# Side-chain swaps in a minibinder for a DUF4142 protein

The starting design was a 63-residue minibinder with one strand and three helices, set against a DUF4142 domain-containing protein from Bacteroidota. Every structure and every gain or loss in binding here was computed, and none was checked by experiment.

Target sequence: MKSIFASLSILFLLVSCNQPSAENYFDRTTLNSNKLVGFGSADFDRYAQLQETGQLFKLTNGEMEKTDKISEHITTYIIPDIEKNIEQIEELKPTEETEEMIVKSLRLFNYVKNIYETEYLTIANMMDNGEEVDEINEALSLMNSVTFTKFSVLLEELWEVALPYAEANGIEVKTY

Starting design: KKYRILLIQMAFSEDEALKILKEEIEENGEEDAEEIASAYFGEDSEDAQKFVKEVEEEEKEKE

Predicted starting complex, target first:
């Protein structure tokens, strides 16, 4: 009995050392979607507010520098930050229990990154170049109308698999 | 209170999300601020640390 326990313990320890915890799978795939709060025109309201208060920044070699350019904030901070989140998800070893959650998460985060790289930069350049407020607002409204449904579906598809995963693994989730 | 806080409403702004976190801290006490921030941002998050620091500064101003 003792040697059987020791053998099983050693085997399980080796597997555990090579596999993230259930919390780590959930946090990387799903909890980090909290970072996507404000996706759409709300993000641009925030960027404008940061600009107005002198808090808008860019990163140069990891250091914060003041900038007036929303495009620099997006290219040096927003996009690299979501790229880091995507990399953290890609590092997860898929298992039978987690494969669908990982796939759904990567679909969501890659979609958002694509919008950051295309629609966000287009609008940021309009704002940085001082284009008319009415033109900027029309572009924001069009972006929201094109992106909101897809973003919402991708989030819901992720939550649909991730919340049962959390429950099955004893992760208590309070939702808002 | 080891748990996670997940936003599942698509129309949240960052200000609304921060308000939710601050209300959680008021209900559970400021000594739990780090735990609540970790529940939302994740363990060892720089954003969680920044949030806790901002909450502490706001509490100083109220006094």
């Amino acid at each position: 009995m003792k040697s059987i326990f020791a053998s099983l313990s050693i085997l399980f320890l080796l597997v555990s050392c090579n596999q993230p915890s259930a919390e780590n799978y959930f946090d990387r795939t799903t909890l980090n979607s909290n970072k996507l709060v404000g996706f759409g025109s709300a993000d641009f309201d925030r960027y404008a507010q940061l600009q107005e208060t002198g808090q808008l920044f860019k990163l140069t070699n990891g250091e914060m520098e003041k900038t007036d350019k929303i495009s620099e904030h997006i290219t040096t901070y927003i996009i690299p930050d979501i790229e880091k989140n995507i990399e953290q998800i890609e590092e997860l070893k898929p298992t039978e229990e987690t494969e669908e959650m990982i796939v759904k998460s990567l679909r969501l985060f890659n979609y958002v990154k694509n919008i950051y790289e295309t629609e966000y930069l287009t609008i940021a350049n309009m704002m940085d170049n001082g284009e008319e407020v009415d033109e900027i607002n029309e572009a924001l409204s069009l972006m929201n109308s094109v992106t909101f449904t897809k973003f919402s579906v991708l989030l819901e598809e992720l939550w649909e698999v991730a919340l049962p995963y959390a429950e099955a693994n004893g992760i208590e989730v309070k939702t808002y | 209170k080891k748990y996670r806080i997940l936003l599942i409403q698509m129309a949240f702004s960052e200000d609304e999300a921060l308000k939710i976190l601050k209300e959680e801290i008021e209900e559970n006490g400021e000594e739990d601020a780090e735990e609540i921030a970790s529940a939302y941002f994740g363990e060892d998050s720089e954003d969680a640390q920044k949030f806790v620091k901002e909450v502490e500064e706001e509490e100083k101003e109220k006094e």

The binder's strand paired with the target's last residues, E172 to Y176, through backbone hydrogen bonds. Along that stretch, binder R4 formed a salt bridge with target D27, L6 lay against target T30 and V173, and I8 and M10 reached target W159. Each mutant was made from, and compared with, the best design so far, called the reference.

## S to W at position 13, I to L at 20, G to I at 42

Binder I20 rested on target Y176, while S13 and G42 only grazed the target. The mutant was inferior by the score. I42 reached target D27 and N32, but W13 added little, L20 left Y176, and binder F12 lost its backbone bond to target G38. Those losses may have outweighed the gain.

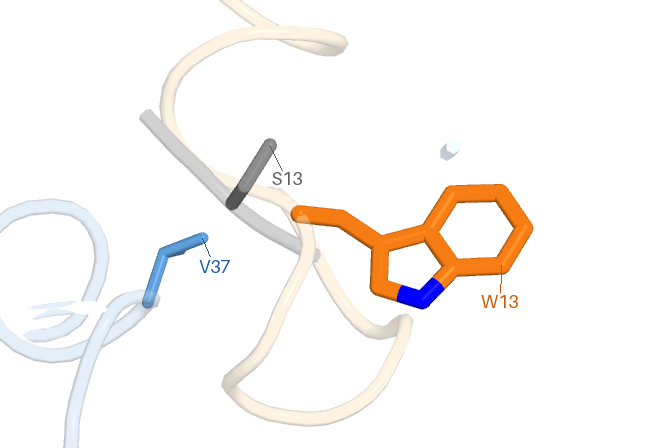
S to W at position 13 near target V37, with the old side chain gray, the new one orange and target residues blue. Dashes in these pictures mark polar contacts in a single prediction; only those that persist from model to model count as bonds in the text.

## L to F at position 6, Q to R at 9, I to Y at 20, A to V at 39

Binder L6, Q9 and I20 all met the target's terminal strand, and A39 brushed target L31. These swaps were predicted to be very harmful. No reliable pose emerged, so crowding by four larger side chains is only a guess.

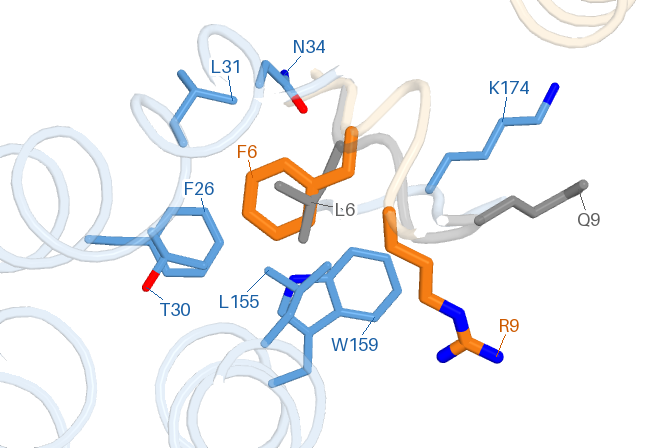
L to F at position 6 and Q to R at 9, with target T30, L31, W159 and K174.

## F to N at position 12, S to T at 38, Y to I at 40

Binder F12 lay against target V37 and Y176, Y40 held target N34, and S38 skimmed target L31. A weaker binder was expected. N12 and I40 kept only faint contact and both lost backbone hydrogen bonds, which probably loosened this edge of the interface.

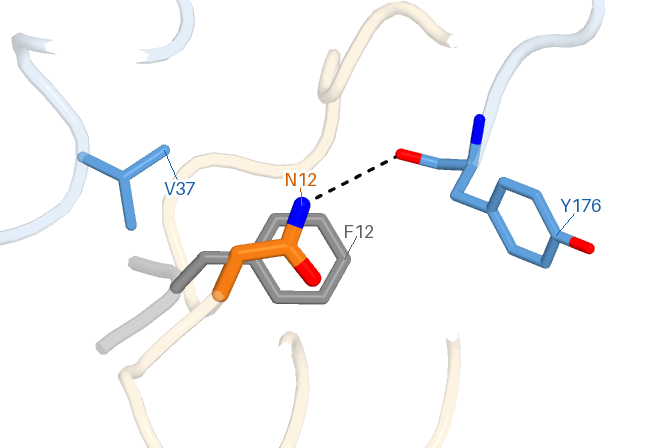
F to N at position 12, beside target V37 and Y176.

## L to M at position 6, I to L at 8, F to L at 12

Binder L6 touched target T30 and V173, I8 touched target W159 and T175, and F12 covered target V37 and Y176. The combination was predicted to be helpful and became the reference. M6 added target L31 and N34, L8 preserved the old contacts, and L12 kept just the backbone bond to target G38. Flexible methionine may have fitted its site better, though no mutant isolated it.

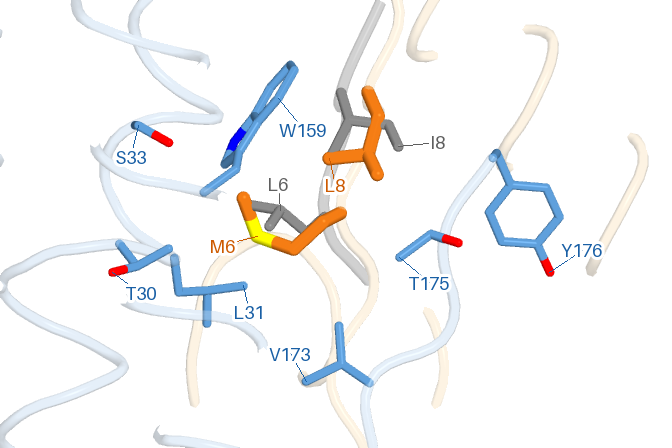
L to M at position 6 and I to L at 8, among target T30, L31, W159, V173 and T175.

## R to M at position 4, I to E at 5, Q to L at 9, S to M at 13

Binder R4 paired with target D27 and I5 leaned on target Y176, whereas Q9 and S13 made marginal contact. This mutant was far inferior by the score and could not be placed with confidence. Removing a salt bridge while putting a charge at a hydrophobic position is a plausible cause.

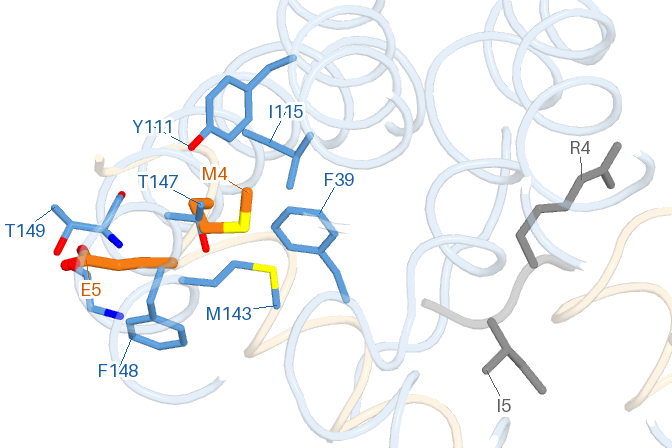
R to M at position 4 and I to E at 5, laid onto the earlier design's pose, with target F39, Y111, M143 and F148.

## L to I at position 7, M to L at 10, A to D at 11

Binder L7 touched target Y176, M10 lay along the target helix from F148 to W159, and A11 grazed F148. The mutant was expected to be a stronger binder, and all three swaps were carried forward. L10 kept the helix contacts except F148, while I7 and D11 hardly met the target. The contacts did not explain the gain.

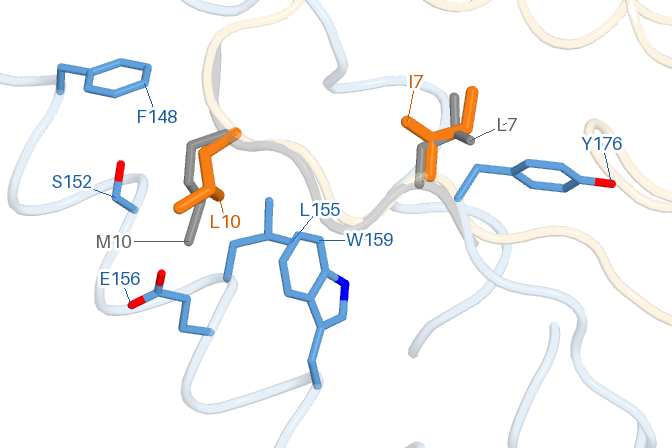
M to L at position 10 and L to I at 7, with target F148, L155, W159 and Y176.

## R to F at position 4, I to L at 7, L to Q at 12, A to G at 39

Binder R4 bridged to target D27, L12 bonded to target G38, and I7 and A39 made glancing contact. The changes were predicted to be strongly harmful. F4 and Q12 retained their backbone bonds, but phenylalanine could not pair with D27. That loss likely mattered, and glycine may also have destabilized the binder's second helix.

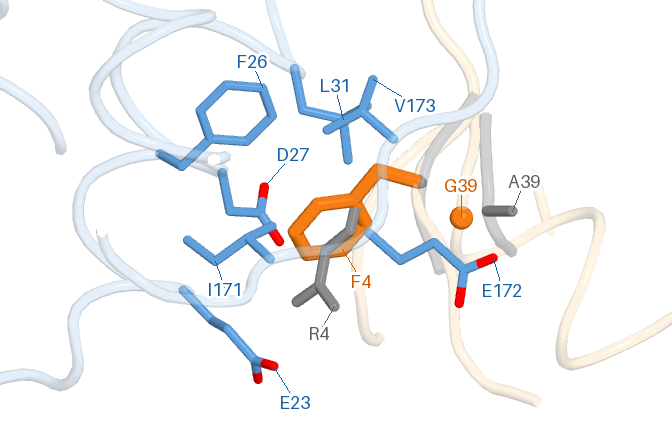
R to F at position 4 and A to G at 39, near target F26, D27 and L31.

## L to K at position 12, I to V at 25, E to L at 30, A to V at 33

Of these binder residues, only L12 had a steady target contact, its backbone bond to G38. The swaps were predicted to be harmless but brought no gain, so the reference stayed. K12 made the same bond and the other three remained off the interface, suggesting that position 12 worked mainly through its backbone.

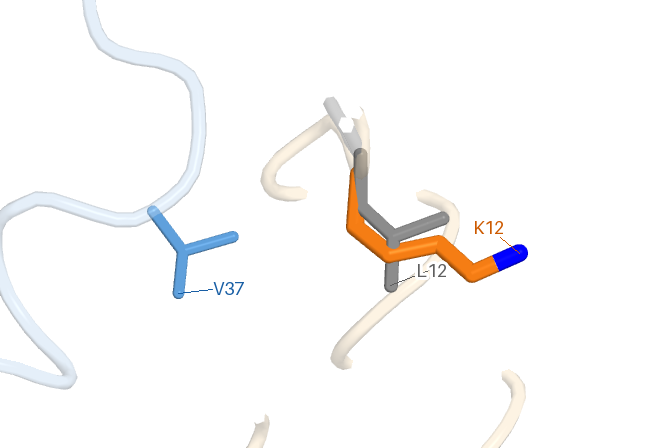
L to K at position 12, next to target V37.

## I to F at position 7, L to I at 8, L to R at 10

Binder I7 made little contact, L8 touched target W159 and T175, and L10 sat against target S152, L155, E156 and W159. By the score, the result was inferior. F7 reached target Y176 and I8 held its place, but R10 merely brushed S152. A long, charged side chain probably suited the nonpolar surface of L155 and W159 poorly.

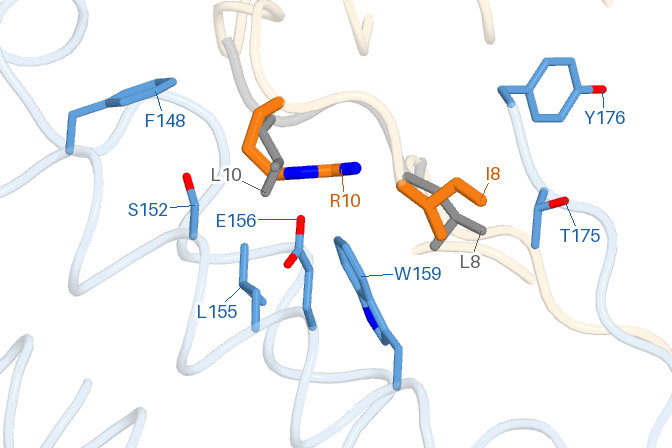
L to R at position 10 and L to I at 8, with target S152, L155, W159 and T175.

## Y to K at position 3, A to M at 17, I to L at 20

Binder Y3 spanned target E172 and K174, A17 skimmed target V37, and I20 supported target Y176. This mutant was expected to be a much weaker binder. M17 settled against V37, but K3 lost K174, perhaps through charge repulsion. L20 again lost Y176, hinting that side-chain shape mattered there.

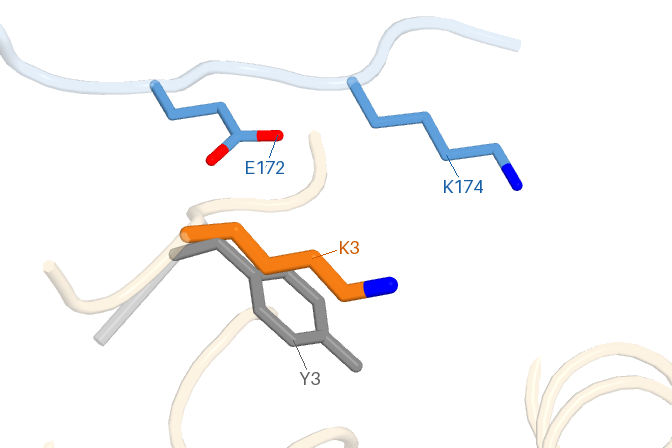
Y to K at position 3, beside target E172 and K174.

## Y to H at position 3, R to L at 4, L to Y at 8, D to N at 47

Binder Y3, R4 and L8 engaged target K174, D27 and W159 respectively, while D47 lay loosely near target K35 and Y77. The set was predicted to be very harmful. Y8 and N47 kept similar contacts, but H3 lost K174, L4 lost the salt bridge, and binder L10 came off W159. Any of these could have contributed.

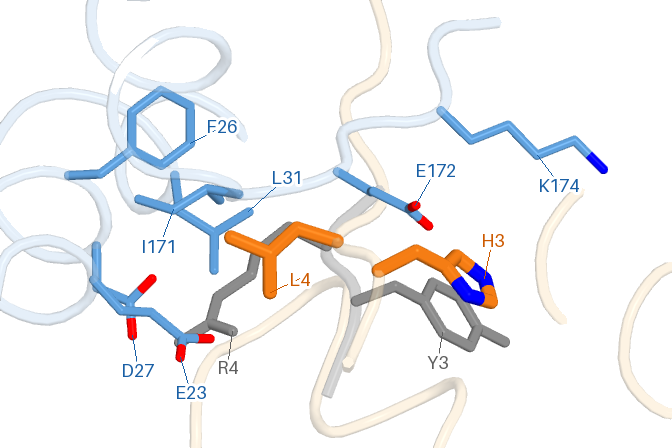
R to L at position 4 and Y to H at 3, with target F26, D27, E172 and K174.

## Y to L at position 3, M to Y at 6, E to D at 24, A to G at 39

Binder M6 nestled among target T30, L31, N34 and V173. Y3 touched target E172 and K174, E24 bonded to target Y176, and A39 grazed L31. The mutant came out far inferior by the score. Y6 hydrogen-bonded to target S33 and W159, and D24 gained a salt bridge to K174. These apparently could not offset Y6 leaving T30, L31 and V173, L3 leaving K174, or a glycine in the helix.

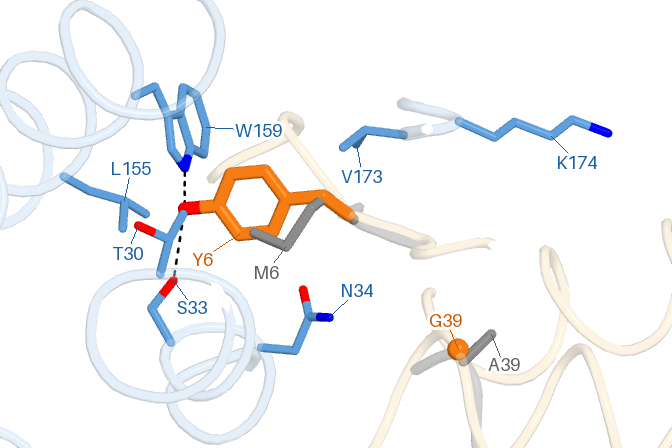
M to Y at position 6 and A to G at 39, with target T30, S33, N34 and W159.

## I to T at position 5, E to K at 14, I to V at 20

Binder I5 and I20 both touched target Y176, and E14 formed a salt bridge with target R46. Predicted binding was about unchanged, and the reference was kept. T5 and V20, beta-branched like isoleucine, stayed on Y176. K14 found a salt bridge with target D43, possibly replacing the lost one.

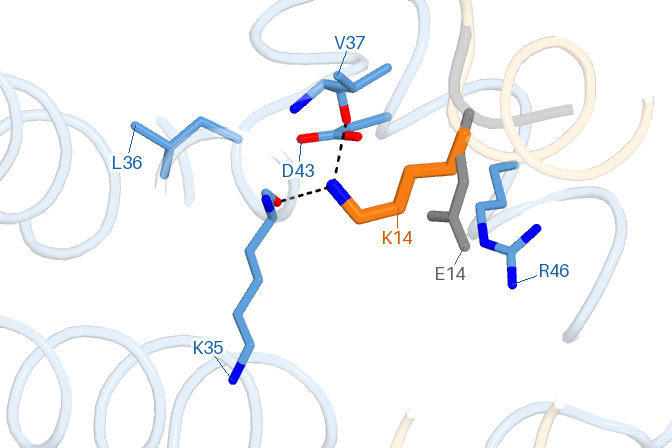
E to K at position 14, among target K35, V37, D43 and R46.

## R to Q at position 4, L to F at 8, D to A at 11

Binder R4 paired with target D27, L8 lay on target W159 and T175, and D11 scarcely reached target F148. A far weaker binder was expected, and its pose was uncertain. Every mutant lacking R4 fared very badly, which points to the arginine, although other swaps always came along.

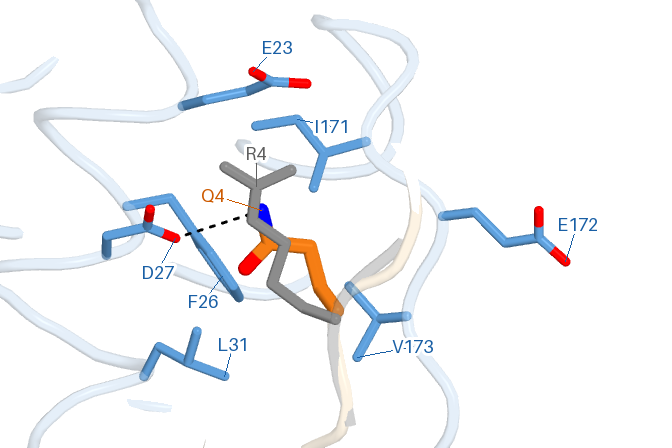
R to Q at position 4, near target E23, F26, D27 and L31.

## K to M at position 1, Q to D at 9, E to M at 14, Y to F at 40

Binder K1 had no stable partner, Q9 touched target Y176, E14 bridged to target R46, and Y40 held target N34. Superior by the score, this mutant became the reference. M14 spread across target K35, V37 and R46, D9 made a backbone bond to Y176, and binder I7 gained V37 and Y176. F40 stayed on N34, while M1 made only light contact. Broader packing and longer strand pairing may both have helped.

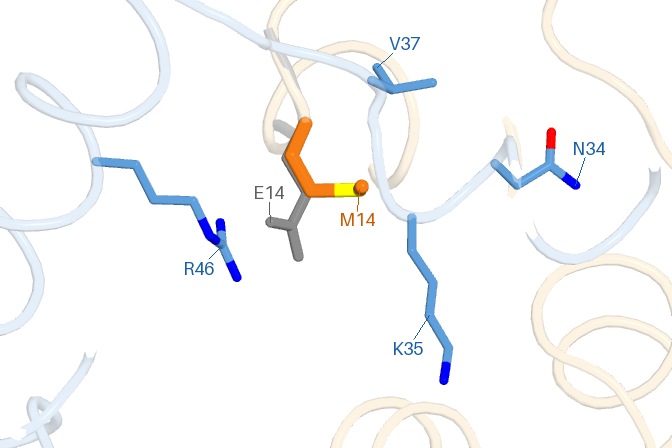
E to M at position 14, with target K35, V37 and R46.

## M to K at position 1, M to A at 6, L to Y at 12

Binder M6 now touched target F26, T30, L31, N34 and V173, L12 bonded to target G38, and M1 was peripheral. The swaps were predicted to be severely harmful. A6 kept its backbone bonds and touched target W159, but gave up all of methionine's packing, probably leaving a cavity. Y12 reached target Y176 but lost the G38 bond.

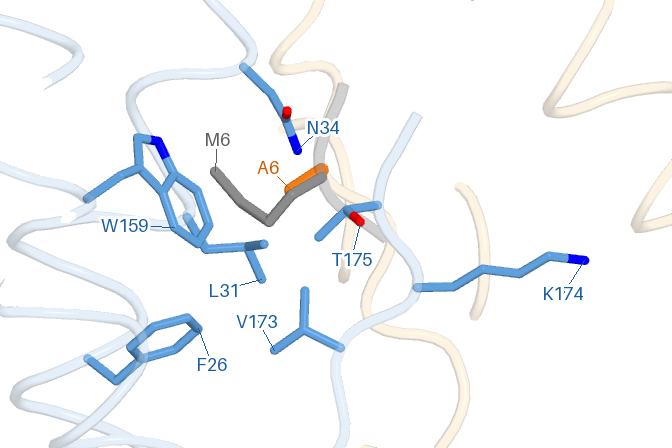
M to A at position 6, amid target F26, L31, N34, W159 and V173.

## L to T at position 8, E to R at 24, E to L at 46

Binder L8 rested on target W159 and T175, E24 bonded to target Y176, and E46 had no lasting contact. The mutant was level by the score and was not adopted. T8 and R24 preserved those contacts, and L46 reached target F57, L59, M64 and Y77. Repulsion between R24 and target K174 may have cancelled any benefit.

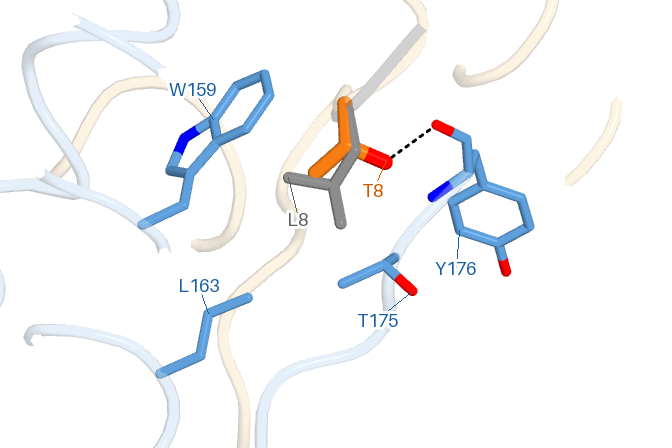
L to T at position 8, beside target W159, T175 and Y176.

## L to F at position 18, F to M at 41, D to Q at 47

In this reference, binder D47 made a salt bridge with target K35 and a hydrogen bond with Y77, despite target D81 nearby. L18 and F41 only skirted the target. The mutant was expected to be a much weaker binder. M41 reached K35, but F18 made no steady contact and Q47 lost both polar bonds. That loss is one likely cause, though the other swaps could have disturbed the binder's fold.

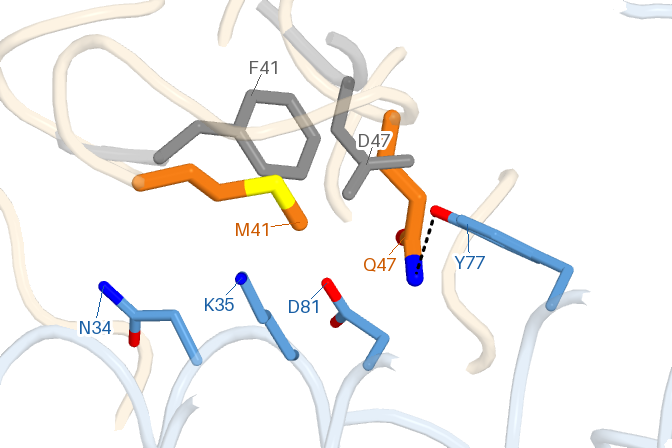
D to Q at position 47 and F to M at 41, with target K35, Y77 and D81.

## L to F at position 12, E to A at 24, D to G at 47

Binder L12 bonded to target G38, E24 to target Y176, and D47 to target K35 and Y77. These swaps were predicted to be harmful. F12 kept its backbone bond, whereas A24 and G47 lost touch with the target, making the two shortened side chains the likelier cause.

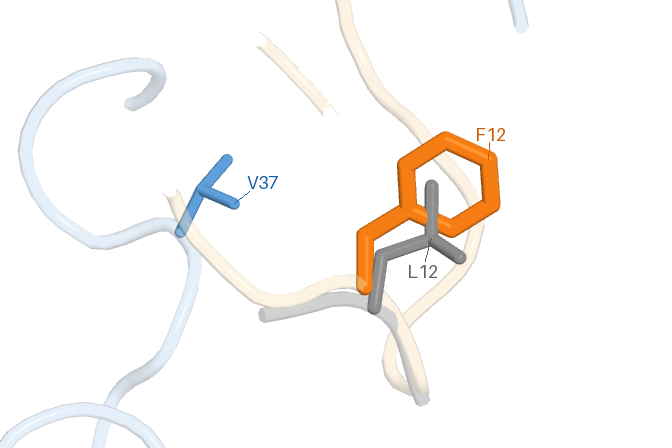
L to F at position 12, near target V37.

## The final design and what this target wants

The best design came from the swaps at positions 1, 9, 14 and 40, added to those already kept at 6, 7, 8, 10, 11 and 12. It was far superior to the start by the score, with a confidently predicted interface.

Final design: MKYRIMILDLDLSMDEALKILKEEIEENGEEDAEEIASAFFGEDSEDAQKFVKEVEEEEKEKE

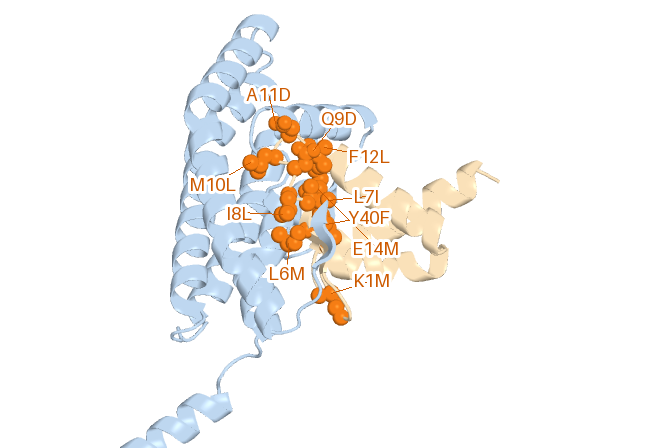
The final complex, with the target pale blue, the binder pale orange and side chains that differ from the start as orange spheres.

Because swaps always came in groups, preferences at single positions are inferences. The predictions favored a binder strand paired with target E172 to Y176, carrying tyrosine at position 3 against target K174, arginine at 4 for target D27, and flexible, nonpolar methionine at 6. They favored a modest side chain at 8 and leucine at 10 against target W159, plus a backbone bond from 12 to target G38.

In the binder's helices, they favored beta-branched isoleucine or valine at 20 and a long hydrogen-bonding side chain at 24, both facing target Y176. Methionine fitted at 14, an aromatic ring at 40, and aspartate at 47 for target K35 and Y77. The predictions argued against replacing binder Y3, R4 or D47, and against alanine or aromatics at 6, aromatics at 8, arginine at 10, leucine at 20 and glycine at 39.